Q: A leucine at the end of a helix, between a tyrosine-rich sheet and a polar loop, marks this site on a YhcG PDDEXK nuclease domain-containing protein. The binder is a nanobody.

Target sequence: MQSKKSIGQQAVAQLTQIPWGHNITIISKCRNPDEAFFYIQKTIQNNWSRSVLTHHIESNLFKREGKAITNFKATLPKPQSDLANETLKDPYNFDFLTLTEKHNEKELENALVNHVTKFLLELGAGFSYIGQQYKLEVSGDEFFIDLLFYHVQLHCYVVVELKSVKFKPEFAGKLNFYVSAVDGTLKSEQDNATIGILICKSKNDTVVEYSLKDVHKPIGVSEYIITKNLPDEFKSCLPSIEEIETELNGGEEWQQ

Starting nanobody: QVQLVESGGGLVQPGRSLRLSCAASGYDIKHRVLAWYRQAPGKQRELVASIGIVGRTDYADSVKGRFTISRDNGKNTVYLQMNSLKPEDTAVYYCNVKGTSYWGQGTQVTVSS

How should I read your answers?

A: Every structure is a computed prediction, and every outcome comes from assessing that modelled interface, with nothing measured. Numbering runs sequentially along each chain and follows no antibody scheme.

Q: The first step is H31Q+V33A+T57N. In the binder's CDR1, His31 rests on target Ile130 and hydrogen-bonds through its backbone to Tyr134, while Val33 meets target Leu186. Thr57 in CDR2 grazes target Ser188 and Gln190. Is this expected to enhance or reduce affinity?

A: It is expected to enhance it greatly, and this becomes the parent, the design that further replacements build on. The pose shifts. Gln31 lies against target Tyr134, Ala33 keeps Leu186 and adds a backbone-to-backbone hydrogen bond with Thr185, and Asn57 stays peripheral. Binder Arg32 trades target Tyr134 and Lys135 for Thr185 and the Glu137 backbone, binder Ile53 gains target Tyr134, and binder Arg56 loses its bond to target Tyr150. The smaller alanine may let the backbones approach, but no single replacement can take the credit.

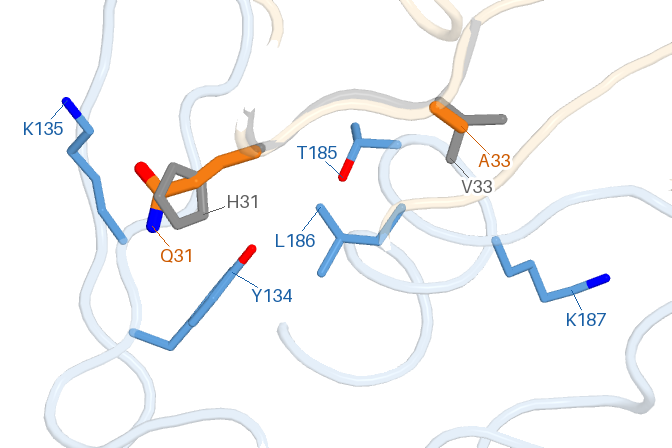
H31Q and V33A, with old side chains in gray, new ones in orange, and target residues including Tyr134, Thr185 and Leu186 in blue. These views use one predicted model apiece and draw its polar contacts as dashes; only those that persist from model to model count as bonds in the text.

Q: Binder Gly52 in CDR2 just brushes target Tyr157, Leu186, Lys187 and Ser188. Any binding penalty from G52N?

A: Yes, a large predicted penalty. No reliable pose emerges, possibly because the target comes too close here to admit a side chain.

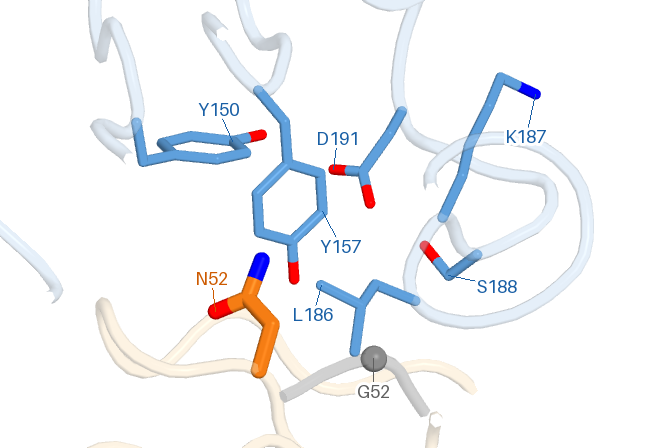
G52N with target Tyr157, Leu186, Lys187 and Ser188.

Q: Lys98 in CDR3 hydrogen-bonds to the backbones of target Asp183 and Lys187, leans on Gly184 and forms a salt bridge with Glu189, though it sits near Lys187's positive charge. How does K98E look for binding?

A: Poor; predicted binding deteriorates sharply, and the binder's placement becomes uncertain. Glutamate cannot donate those hydrogen bonds and probably repels target Glu189.

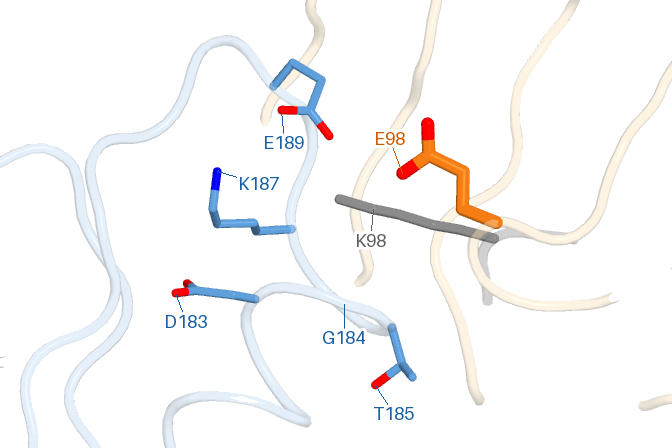
K98E with target Asp183, Gly184, Lys187 and Glu189.

Q: K98R replaces the same lysine but keeps its charge. Is the effect on affinity positive, negative or null?

A: Strongly negative, as modelled. Arginine retains target Gly184, the Lys187 backbone bond and the Glu189 salt bridge, but loses the bond to Asp183. This suggests that lysine's shape matters along with its charge.

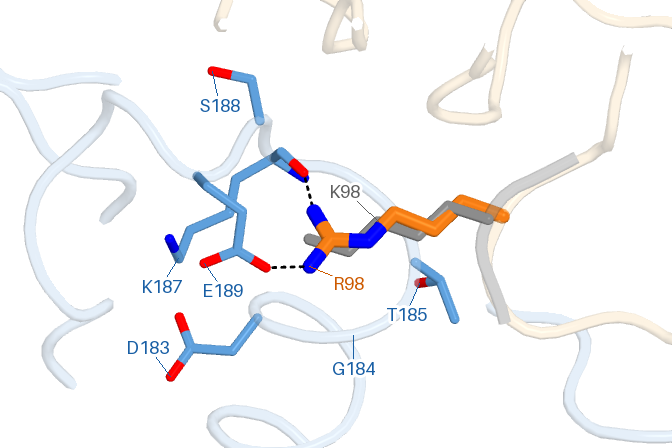
K98R beside target Asp183, Gly184, Lys187 and Glu189.

Q: Arg56 in CDR2 lies against target His155, Gln190 and Asp191. It bonds through its backbone to Ser188 and Asp191, and its side chain bonds to the Gln190 backbone and pairs with Asp191's charge. Is R56F bad news for binding?

A: Yes, predicted binding suffers badly, with no dependable pose. A phenyl ring supplies neither the charge nor the hydrogen-bond donors that this acidic loop seems to need.

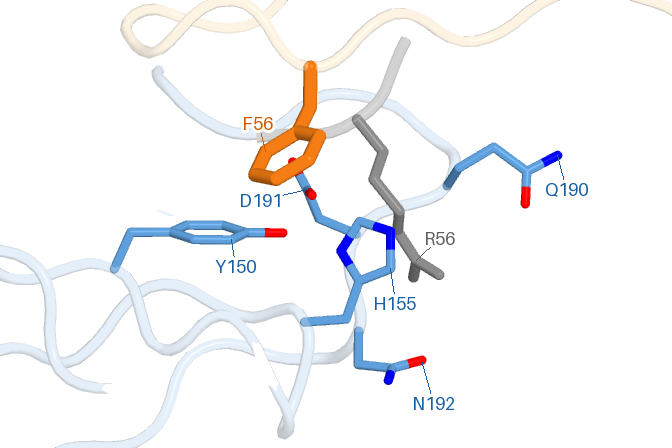
R56F with target His155, Gln190 and Asp191.

Q: R32H+G55Y+R56T changes that arginine too. Binder Arg32 forms a salt bridge with target Glu137, bonds to its backbone and touches Thr185, while binder Gly55 skims target Tyr150, Tyr157 and Asp191. Can you tell me whether this step damages the interface?

A: Yes, binding is expected to suffer heavily. The complex cannot be modelled with confidence. Removing salt bridges on both sides of the site is a plausible cause, though the bulky tyrosine may contribute.

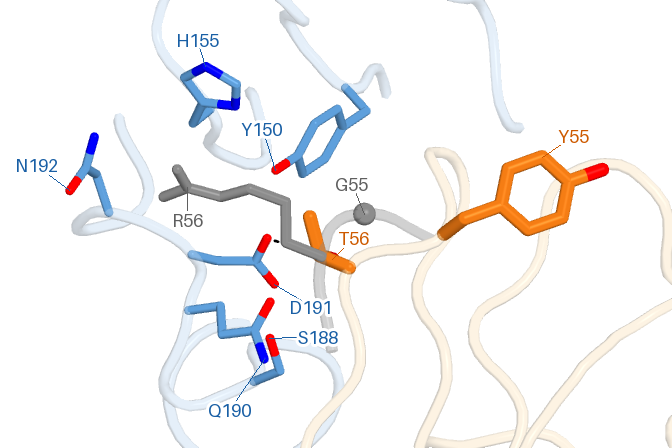
R56T and G55Y with target Tyr150, His155, Gln190 and Asp191.

Q: R32M changes only the binder arginine facing target Glu137 and Thr185. Is it expected to be affinity-enhancing or affinity-reducing?

A: Expected to be strongly reducing, and no clear pose remains. Methionine is long and flexible but neutral, so it presumably cannot hold target Glu137.

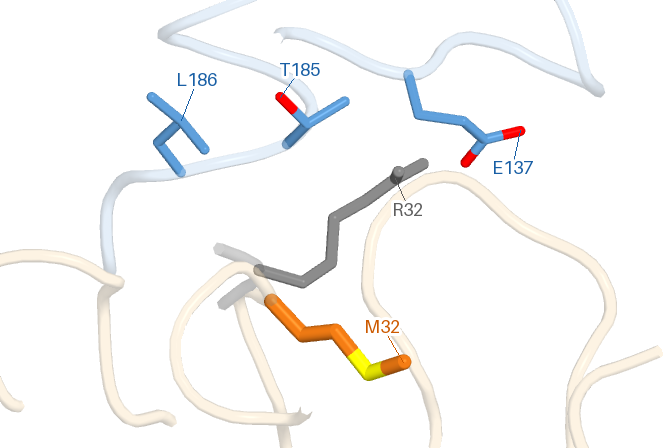
R32M with target Glu137, Thr185 and Leu186.

Q: Any penalty from R32G, which removes that side chain altogether?

A: Yes, a heavy one is predicted, again without a settled pose. Together with methionine, this points to the arginine's charged, hydrogen-bonding tip as the useful part.

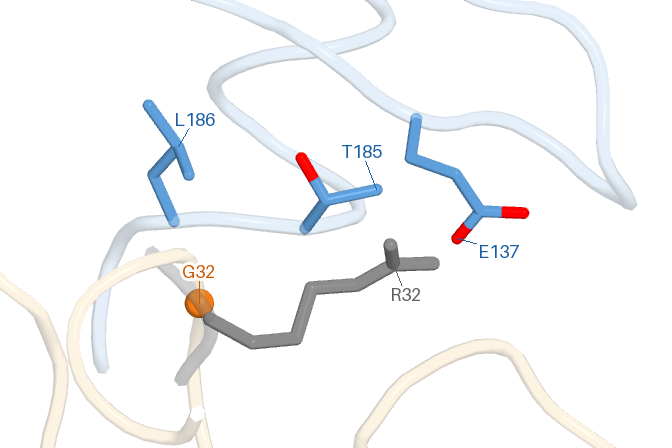
R32G beside target Glu137, Thr185 and Leu186.

Q: Tyr27 in CDR1 hydrogen-bonds to target Glu137. How does Y27N look?

A: Poor; computed binding falls steeply. Asn27 makes no lasting contact, and the pose shifts. Binder Gln31 swaps its packing against target Tyr134 for hydrogen bonds to Ile130 and Tyr134, and binder Arg56 regains target Tyr150. However, binder Arg32 loses target Thr185 and the Glu137 backbone. Asparagine is probably too short to reach Glu137.

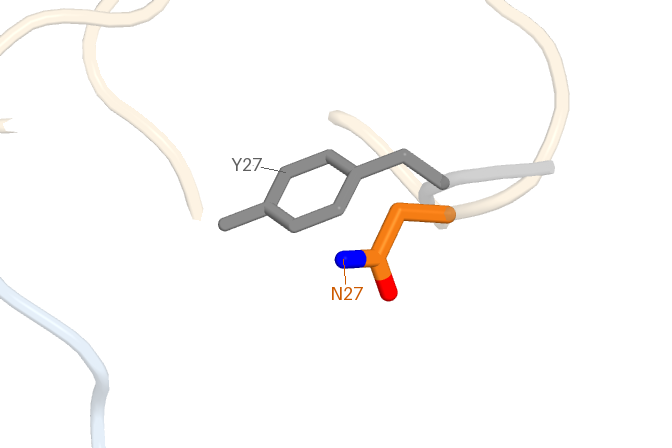
Y27N, with no target residue near enough to draw.

Q: Binder Gln31 rests against target Tyr134. Is the effect of Q31R on affinity positive, negative or null?

A: Positive in the prediction, so this is the new parent. Arg31 keeps target Tyr134 and also meets Lys135, likely because its longer side chain covers more of that strand.

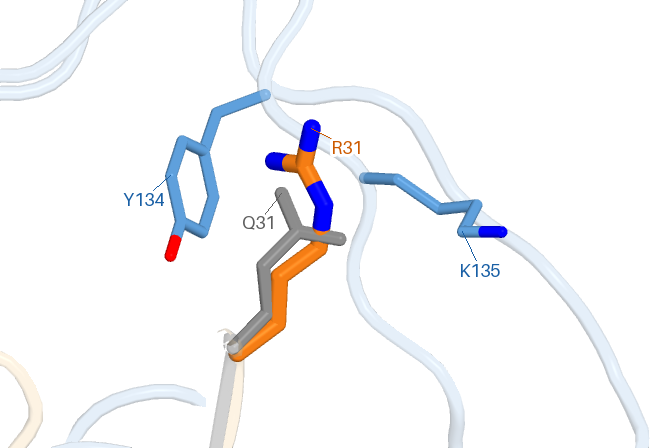
Q31R with target Tyr134 and Lys135.

Q: Y27F+G55L+R56L alters the binder tyrosine bonded to target Glu137, the glycine near target Tyr150 and the arginine paired with target Asp191. Frankly, is it bad news?

A: Yes, modelled binding drops a long way, and the pose is unresolved. Losing the hydroxyl, adding bulk and removing the charge could each hurt, and this step cannot separate them.

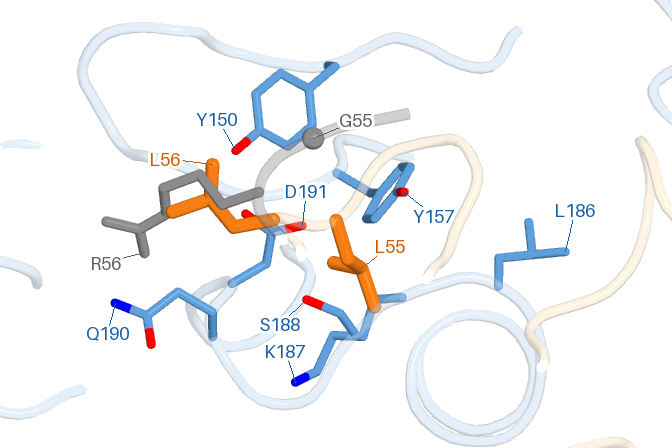
R56L and G55L with target Tyr150, Tyr157, Gln190 and Asp191.

Q: Binder Ala33 meets target Thr185 and Leu186, Gly52 lies close to that same leucine, and Arg56 holds the target's Asp191 loop. Does A33V+G52L+R56Y damage the interface?

A: Yes, severe damage is predicted, with no trustworthy pose. Replacing binder Gly52 or Arg56 alone is already costly, so either could account for it. The valine's share is unknown.

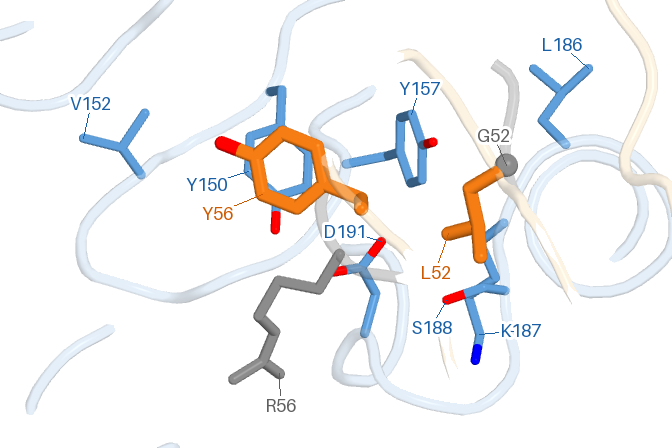
R56Y and G52L with target Tyr157, Leu186, Ser188 and Asp191.

Q: In CDR2, Ile53 nestles among target Ile130, Tyr134, Tyr157 and Leu186, bonding backbone to backbone with the leucine. Binder Val54 covers target Ile130, Tyr150 and Tyr157, with a backbone bond to Tyr157, and binder Ile51 grazes target Ser188. Should I51L+I53R+V54Y enhance or reduce affinity?

A: It is expected to reduce it greatly, and the binder finds no convincing placement. A charge and a large ring probably fit this hydrophobic patch poorly, although none of the replacements is tested alone.

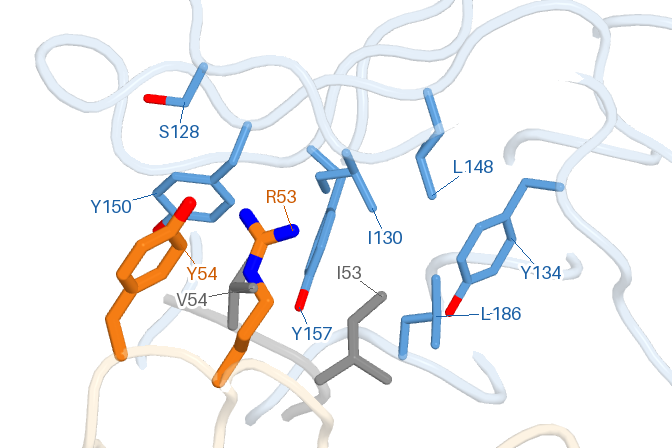
I53R and V54Y with target Ile130, Tyr134, Tyr150, Tyr157 and Leu186.

Q: Tyr102 in CDR3 has no consistent contact with the target. Any binding penalty from Y102V?

A: Yes, a large computed penalty. Valine makes no steady contact either, so the contacts do not explain it.

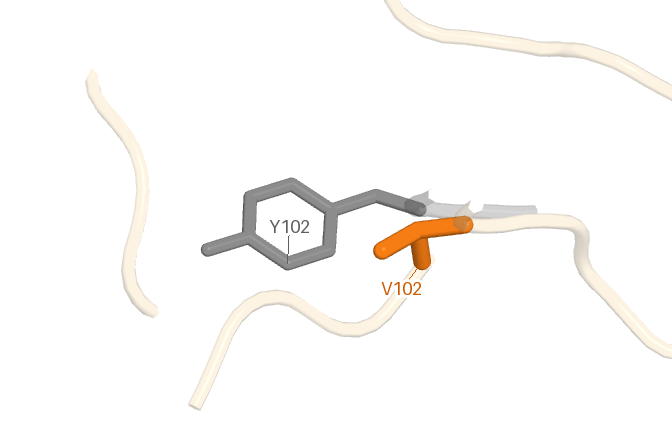
Y102V, with no target residue close enough to show.

Q: G52I returns to the binder glycine beside target Tyr157 and Leu186. How does it look?

A: Poor; predicted binding is far weaker, with no well-defined pose. Polar asparagine and hydrophobic isoleucine fare alike, which suggests a lack of room or a need for glycine's backbone freedom.

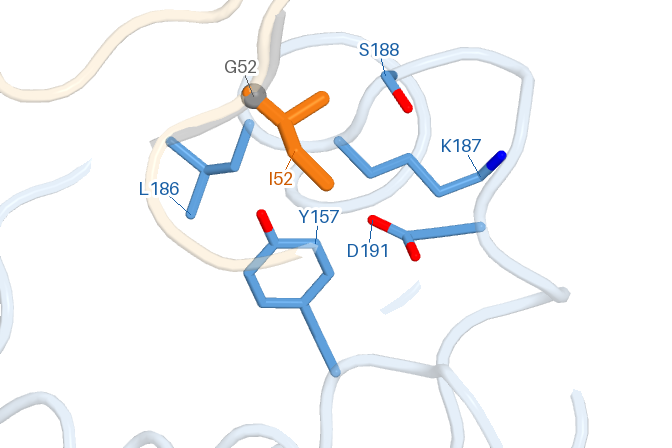
G52I with target Tyr157, Leu186, Lys187 and Ser188.

Q: Asp58 in CDR2 sits against target Glu189 and Gln190. Is the effect of D58E positive, negative or null?

A: About null for predicted affinity, so the parent stays. Glu58 touches target Glu189 and bonds to its backbone, but it leaves Gln190, and binder Ser50 loses its own bond to that backbone. The changes may simply cancel.

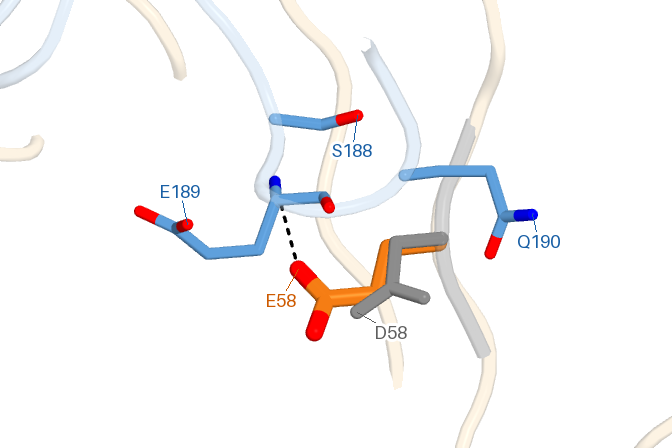
D58E with target Ser188, Glu189 and Gln190.

Q: And is D58Y, at that same aspartate, bad news for binding?

A: No, good news: predicted binding rises, and the replacement is kept. Tyr58 lies against target Glu189 and Gln190. Binder Leu47, in the framework, now touches Glu189, and binder Ser50 gains a hydrogen bond to it. A neutral ring may let that target glutamate settle in where an acidic neighbour would discourage it.

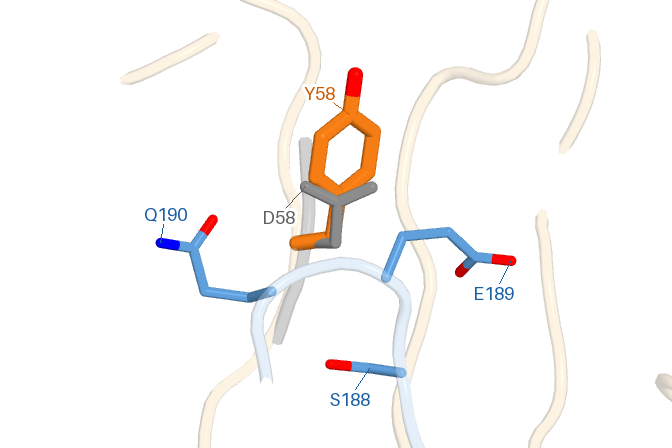
D58Y beside target Ser188, Glu189 and Gln190.

Q: Which design comes out best overall?

A: The one carrying H31R+V33A+T57N+D58Y relative to the start. It is predicted to bind far better than the starting nanobody, and its interface is modelled with confidence.

Final sequence: QVQLVESGGGLVQPGRSLRLSCAASGYDIKRRALAWYRQAPGKQRELVASIGIVGRNYYADSVKGRFTISRDNGKNTVYLQMNSLKPEDTAVYYCNVKGTSYWGQGTQVTVSS

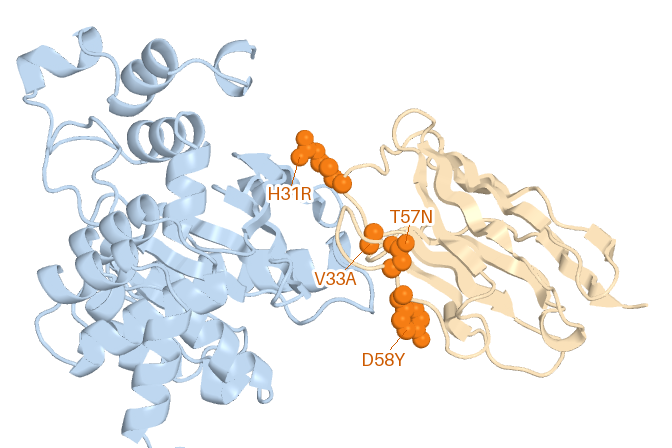
The whole final complex, with the target in pale blue, the binder in pale orange and side chains that differ from the start as orange spheres.

Q: What does this target want from a binder?

A: The predictions favor a hydrophobic centre flanked by positive charges. Binder Ile53 and Val54 cover the target patch around Ile130, Tyr157 and Leu186, with small Ala33 and Gly52 where the chains draw close. Around them, binder Arg32 and Tyr27 hold target Glu137, Arg56 pairs with target Asp191, and Lys98 reaches target Glu189 and nearby backbone. At the edges, they favor a long Arg31 over target Tyr134 and Lys135, and a neutral, aromatic Tyr58 beside target Glu189.

They argue against adding a side chain at binder position 52, removing the charge at 32 or 56, shortening Tyr27, or exchanging Lys98, even for arginine. Charge and bulk at 53 and 54 also look unfavorable, on the evidence of a combined step. Binder Tyr102 appears worth keeping too, although it has no steady contact with the target.